Student: The target is a lipoprotein from Flaviflexus, and the site is a mostly helical patch of its surface.

Its sequence is: MKRLIWLLAVGSLAACSSSETGGDAEACAQADEVVSQVREYRGIGMLTDEQANTATQWEFTLAEASVLATDHDLATTIRDLADASGNVAQHFDNEAAYATFEEIAGTLDSQCD

The starting design, a 73-residue minibinder, is: NLLDDLEELLEELREAAKKNGEEDLYEYVKKRYRKFLKKRKKADDDEASKRIAKQMYKFLKKILKRLKERQNQ

Here is the predicted structure of the unmutated complex.
Amino acid sequence: MKRLIWLLAVGSLAACSSSETGGDAEACAQADEVVSQVREYRGIGMLTDEQANTATQWEFTLAEASVLATDHDLATTIRDLADASGNVAQHFDNEAAYATFEEIAGTLDSQCD
Amino acid sequence: NLLDDLEELLEELREAAKKNGEEDLYEYVKKRYRKFLKKRKKADDDEASKRIAKQMYKFLKKILKRLKERQNQ
Repeated sequence: MKRLIWLLAVGSLAACSSSETGGDAEACAQADEVVSQVREYRGIGMLTDEQANTATQWEFTLAEASVLATDHDLATTIRDLADASGNVAQHFDNEAAYATFEEIAGTLDSQCD
Repeated sequence: NLLDDLEELLEELREAAKKNGEEDLYEYVKKRYRKFLKKRKKADDDEASKRIAKQMYKFLKKILKRLKERQNQ
């Protein structure tokens, strides 16, 4: 029986834990966590004060994550994502800001596999 | 004072980044530091200014710590 193990291997540890690749897997994991939260908050539509305060931290978290990346293109993408997340946080209802964020998130997904 | 501490951290980060060929990281951090200076200048009171400075201090320390840890790999 041919198994669909590829889908079940989404258990984050495979993507995150290779210490031999330096911090690239961890950079991907931390960046993906922020991307998930940005998407979640976008789905809510109206943020509480606490959620708005959390959103102000997205760009710092991503900038910090970028330092873990040893691959230059990955580090650059995460820093671009940090800037885009800051724009989303400040302009939460702006479709263009969110579209830019999602474009960069798509690039990140390609780089992180 | 806190601004002097921030400038010292930024210089230490500059040296660490240069040593490891991470000048684009330093330029990015410097860009964010300039945004911090503008935001602090516009702060309504001393408590807001201190909160912003403390946030930047934590950020610079975290970046420097991660850069040094990466160097040891």

How are replacements in the binder judged?

Tutor: Every structure and outcome here is computed, so each verdict rests on a predicted interface rather than a measurement.

Student: Binder R66, in helix 3, lies against target E64, V67 and L68 and hydrogen-bonds to Q30 and the E64 backbone. After R to L at position 66, does the binder bind more or less avidly?

Tutor: Apparently neither; predicted binding looks unchanged, so the starting design stays. Leucine still touches target E64 and V67 without either hydrogen bond, suggesting that those bonds are dispensable.

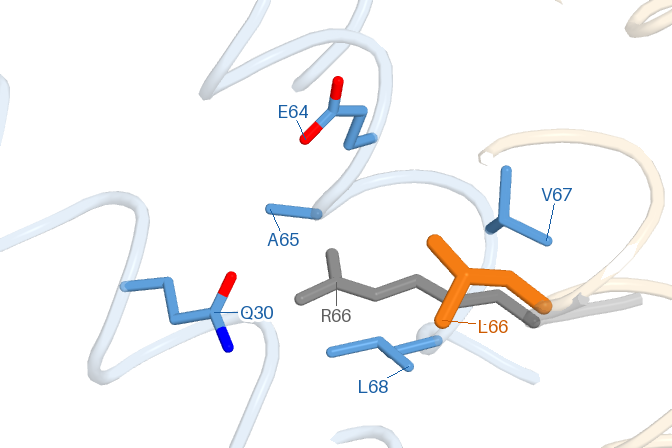
R to L at position 66, with the old side chain gray, the new one orange, and target Q30, E64, V67 and L68 blue. The close-ups each come from a single predicted structure, whose polar contacts are dashed; the text counts only contacts that most of the models share.

Student: Binder Y28, in helix 2, touches target A63 and R79 and hydrogen-bonds to D83, while K62, in helix 3, touches target E64. Does Y to W at position 28, with K to L at position 62, weaken the interaction?

Tutor: Yes, the predicted interaction weakens greatly. Tryptophan adds packing against target A82 and D83, but leucine hardly reaches E64, and binder K31 loses its salt bridge to target D83. Either replacement could be responsible.

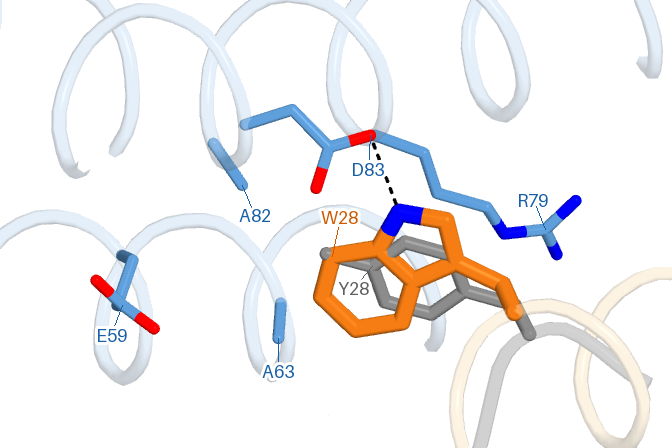
Y to W at position 28, with target A63, R79, A82 and D83.

Student: Binder D24, in helix 2, hydrogen-bonds to target H72. Should D to N at position 24, with Y to D at position 28, be considered a gain-of-binding mutant?

Tutor: No, it is predicted to lose binding. N24 has no stable contact, and D28 keeps only target R79. Aspartate probably fills the ring's space poorly and brings negative charge near target D83, though its effect isn't isolated.

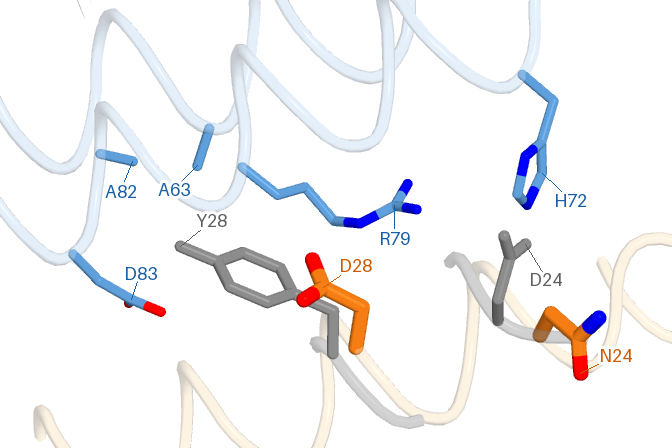
D to N at position 24 and Y to D at position 28, with target H72, R79 and D83.

Student: Binder R32, in helix 2, forms salt bridges with target E59 and D83; M56, in helix 3, grazes target F60. Is it correct that R to L at position 32, with M to I at position 56, outperforms the best design so far?

Tutor: Correct; it does in the prediction, and both replacements carry forward. L32 rests against target E59 and F60, I56 still only grazes F60, and binder K35 picks up a salt bridge to E59. The pair may help by covering an aromatic surface while lysine takes over some charge pairing.

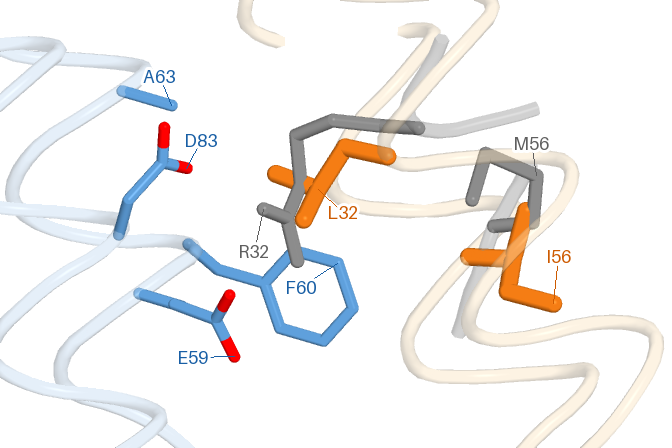
R to L at position 32 and M to I at position 56, with target E59, F60 and D83.

Student: Binder R66 still lies along target E64, V67 and L68. Does G at that site, the replacement R to G at position 66, give better affinity than the best design so far?

Tutor: No, far poorer predicted affinity. Glycine only brushes target V67. Removing the side chain sacrifices packing, and glycine's flexibility may also unsettle the helix.

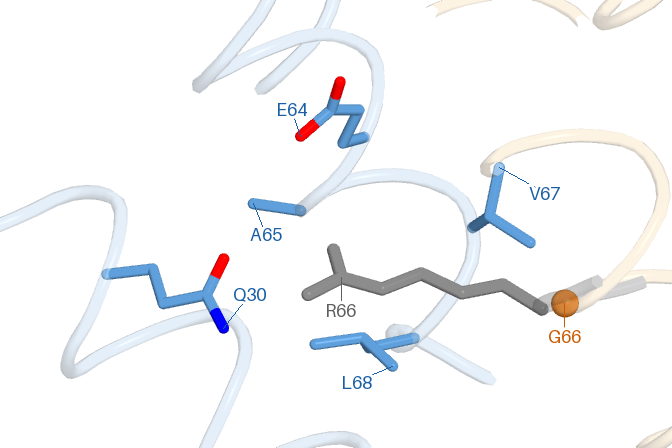
R to G at position 66, with target E64, V67 and L68.

Student: Binder F36, in helix 2, sits against target F60. Does binding get worse or better with F to M at position 36?

Tutor: Most likely neither, by the prediction, so F36 stays. Methionine also meets target F60, suggesting that this hydrophobic contact doesn't require a ring.

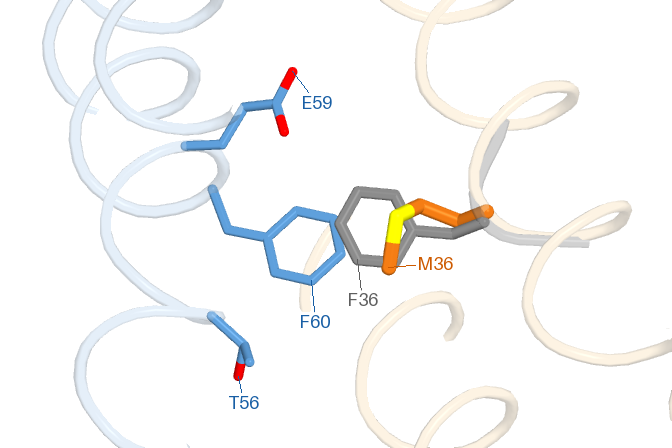
F to M at position 36, with target T56, E59 and F60.

Student: Binder D24 now just skims target R79, and R66 holds its backbone hydrogen bond to target E64. After D to S at position 24 and R to K at position 66, does the binder bind more or less avidly?

Tutor: Less avidly, the prediction suggests. Serine likewise skims target R79, while lysine keeps V67 and L68 but loses E64. Binder Y28 also loses its hydrogen bonds. Reduced contact with target E64 may matter, but the two replacements can't be separated.

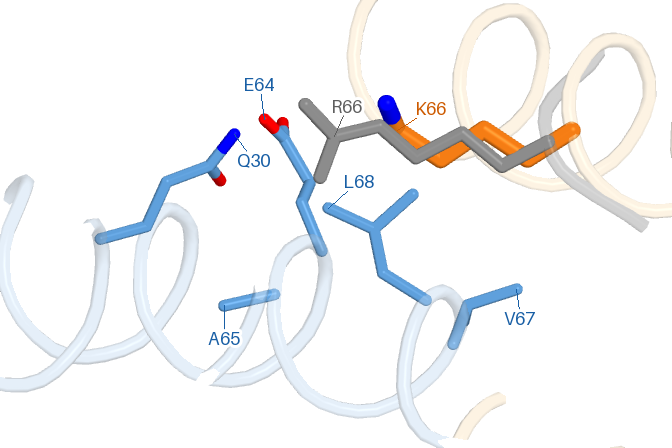
R to K at position 66, with target E64, V67 and L68.

Student: In binder helix 3, R51 grazes target N53, F59 contacts target F60, A63 and E64, and L67 touches target V67. Do R to F at position 51, F to Y at position 59 and L to M at position 67 weaken the interaction?

Tutor: Yes, the modelled interaction is much weaker. F51 scarcely reaches target Q57, Y59 loses target A63, and M67 makes no lasting contact. Thinner nonpolar packing is a plausible cause, with no single replacement clearly to blame.

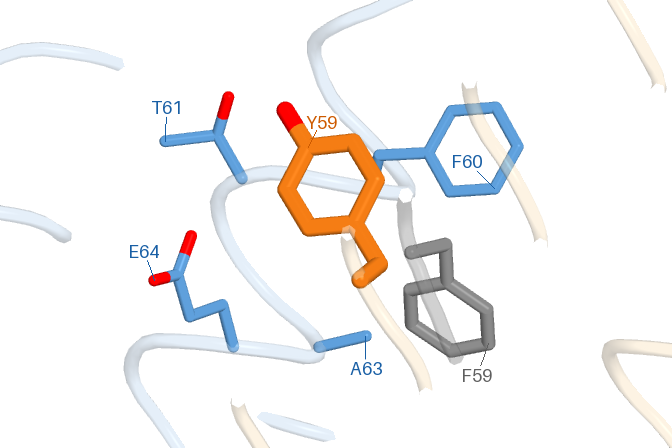
F to Y at position 59, with target F60, A63 and E64.

Student: Binder I63, in helix 3, nestles against target E64 and V67. Should I to H at position 63 be considered a gain-of-binding mutant?

Tutor: No, it loses a great deal of predicted binding. Histidine keeps only target V67, the binder shifts position, and its L25 comes away from V67. A flat, polar ring probably fits poorly where the branched hydrophobic chain sits.

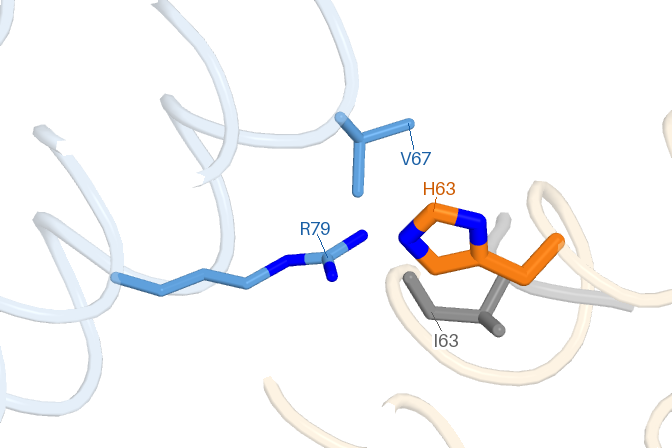
I to H at position 63, with target V67 and R79 and the old binder overlaid on the new pose.

Student: Binder R66 still touches target E64, V67 and L68. With L32 and I56 now present, is it correct that R to L at position 66 outperforms the best design so far?

Tutor: Incorrect; predicted performance is on par, and R66 stays. Leucine again covers target E64 and V67. Set beside glycine, this suggests that packing matters more here than charge.

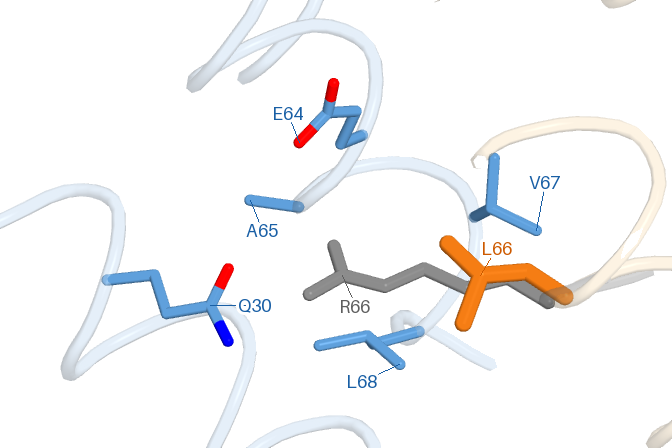
R to L at position 66, with target E64, V67 and L68.

Student: Binder Y28 now hydrogen-bonds to target D83 and the R79 backbone. Does Y to F at position 28, with R to A at position 66, give better affinity?

Tutor: No, poorer computed affinity. Phenylalanine touches target A63, R79 and A82 without hydrogen bonds, and alanine hardly reaches V67. The short side chain at 66 is a reasonable suspect, though the missing hydroxyl could contribute.

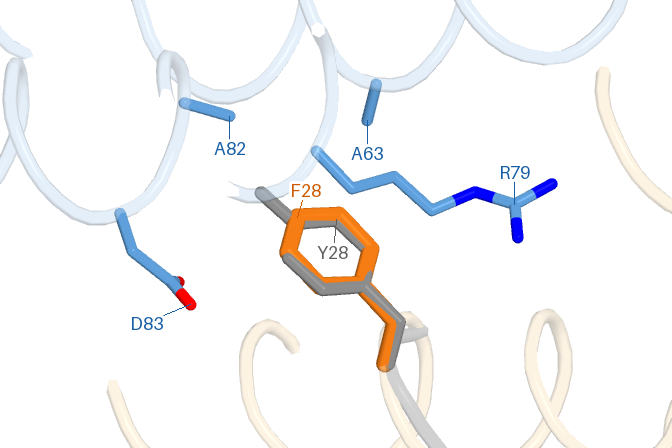
Y to F at position 28, with target A63, R79, A82 and D83 and the old binder overlaid on the new pose.

Student: Binder F59 lies against target F60, A63 and E64. Does binding get worse or better with F to T at position 59?

Tutor: Better, most likely, according to the prediction, and this becomes the best design so far. Threonine still touches target F60 and E64 and adds a hydrogen bond to E64, so a small polar group may suit this acidic neighbor. Binder Y28 loses its hydrogen bonds here too, so they appear inessential.

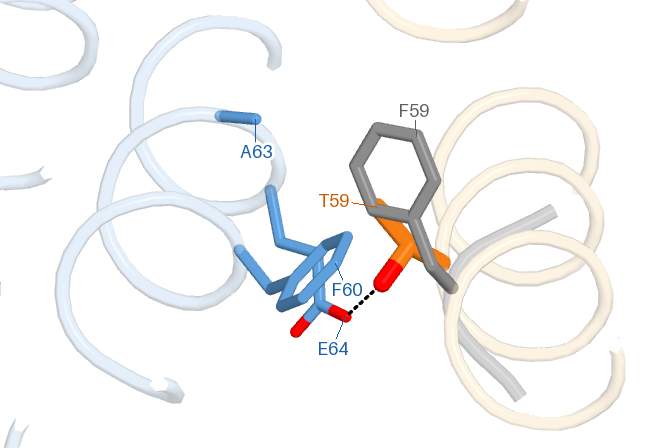
F to T at position 59, with target F60, A63 and E64.

Student: Binder T59 now has that hydrogen bond to target E64. After T to N at position 59, does the binder bind more or less avidly?

Tutor: Apparently neither; modelled binding looks unchanged, and T59 stays. Asparagine keeps target F60 and hydrogen-bonds to Q57 instead, so one polar contact seems able to substitute for another.

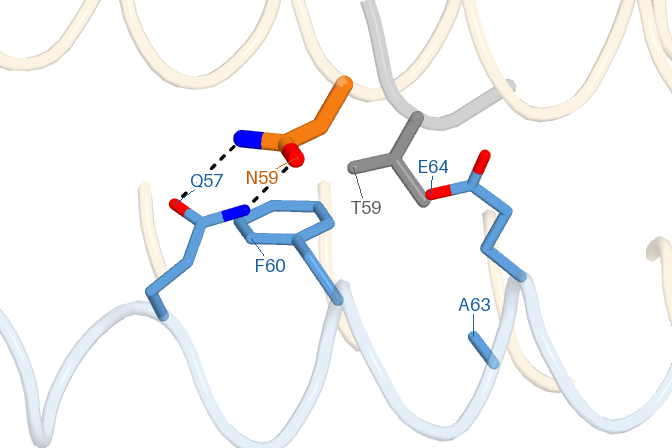
T to N at position 59, with target Q57, F60 and E64.

Student: Binder K35, in helix 2, now forms salt bridges with both target E59 and D83. Does K to Y at position 35 weaken the interaction?

Tutor: Yes, it sharply weakens the predicted interaction. Tyrosine hydrogen-bonds to target Q90, but both bridges vanish, and binder F36 loses its packing against target E59 and F60. Those two acidic residues probably need a positive partner.

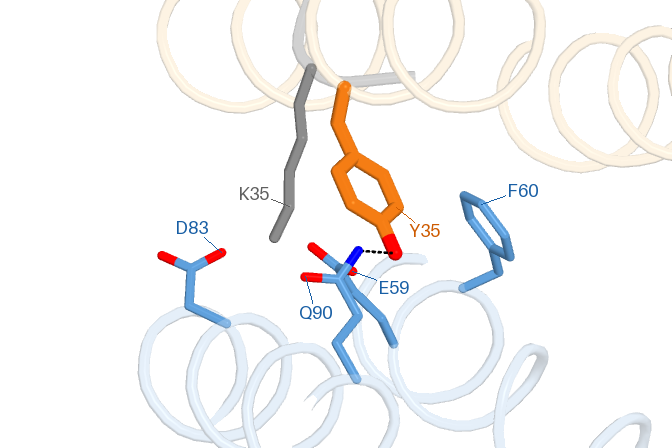
K to Y at position 35, with target E59, F60, D83 and Q90.

Student: Binder E22, in a loop, brushes target R79; L25, in helix 2, contacts target V67 and R79. Should E to I at position 22, with L to V at position 25, be considered a gain-of-binding mutant?

Tutor: No, it is expected to lose binding. I22 finds no steady partner, and V25 only grazes target V67 and R79. Valine may be too short, although the loop replacement could also count.

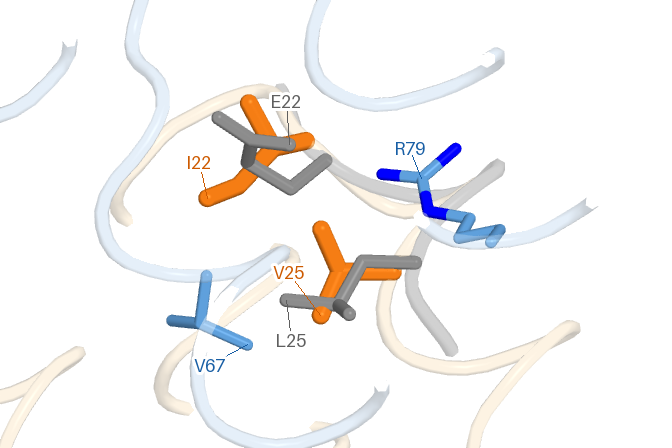
E to I at position 22 and L to V at position 25, with target V67 and R79.

Student: Binder L32 now touches target E59, and R70, in helix 3, hydrogen-bonds to the backbone of target V67. Is it correct that L to F at position 32, with R to P at position 70, outperforms the best design so far?

Tutor: Incorrect; it is predicted to underperform by a wide margin. F32 reaches target F60 and A63, but binder T59 loses F60, and P70 has no stable contact. The ring may crowd its neighbors, or proline may disrupt the helix.

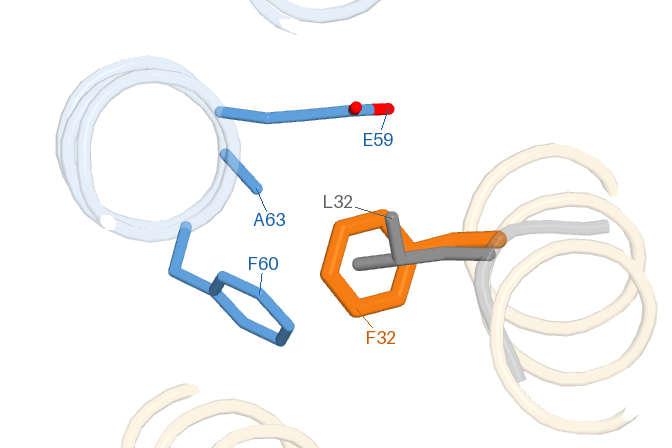
L to F at position 32, with target E59, F60 and A63.

Student: Binder F36 touches target E59 and F60, I56 skims target F60, and K62 forms a salt bridge with target E64. Do F to V at position 36, I to F at position 56 and K to R at position 62 give better affinity?

Tutor: Yes, better predicted affinity, and all three carry forward. Binder V36, F56 and L32 all meet target F60, while R62 preserves the bridge. Redistributing bulk may enclose F60 more snugly, but no replacement earns the credit alone.

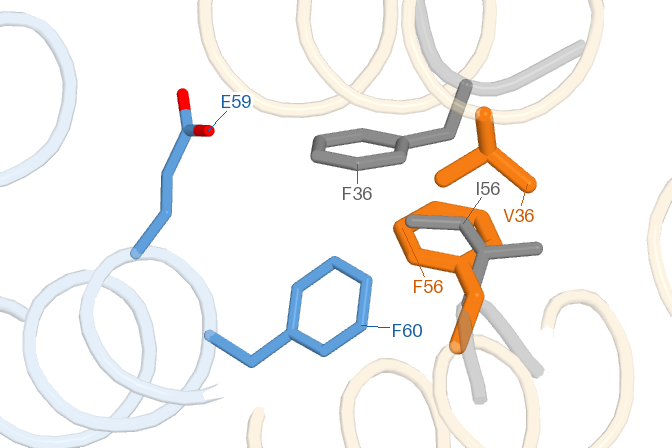
F to V at position 36 and I to F at position 56, with target E59 and F60.

Student: Binder K39, in helix 2, grazes target E59, and F56 rests against target F60. Does binding get worse or better with K to M at position 39 and F to I at position 56?

Tutor: Much worse, most likely, going by the prediction. I56 still meets target F60, M39 has no lasting contact, and binder K35 loses its bridge to target D83. Losing the ring or the positive charge could matter; the contacts don't fully explain so large a drop.

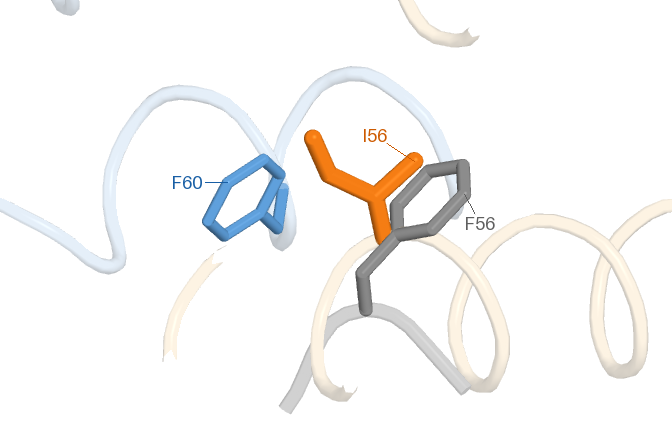
F to I at position 56, with target F60.

Student: Which design is best overall?

Tutor: The one carrying L32, V36, F56, T59 and R62. It is predicted to bind far better than the start, with a confidently modelled interface.

Its sequence is: NLLDDLEELLEELREAAKKNGEEDLYEYVKKLYRKVLKKRKKADDDEASKRIAKQFYKTLKRILKRLKERQNQ

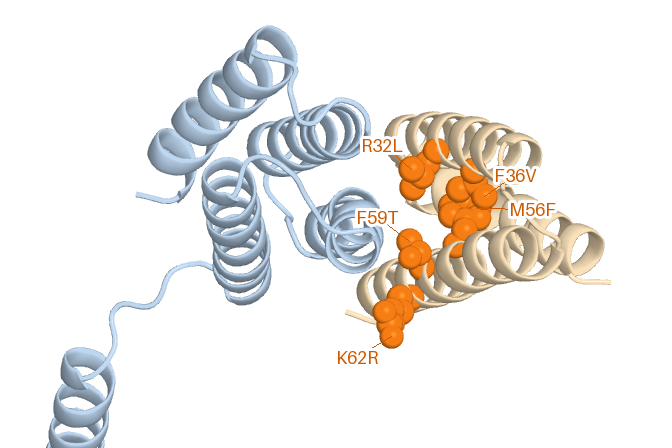
The final complex, with the target pale blue, the binder pale orange, and side chains that differ from the start as orange spheres.

Student: What does this target want from a binder?

Tutor: The predictions favor two helices that cover its nonpolar surface and pair with the nearby acids. Around target F60, they favor hydrophobic binder residues, with L32, V36 and F56 as a set, beside a small polar threonine or asparagine at 59. Around target V67, they favor binder L25, I63 and a side chain at 66 that also reaches target E64, as arginine and leucine do. Binder Y28 covers target A63 and R79.

For charge, they favor binder K35 between target E59 and D83, and the best design also pairs its K31 with D83 and its R62 with E64. They most clearly disfavor tyrosine at binder position 35, histidine at 63 and glycine at 66. Aspartate at 28, valine at 25 and proline at 70 also look risky, though each appears only alongside another replacement.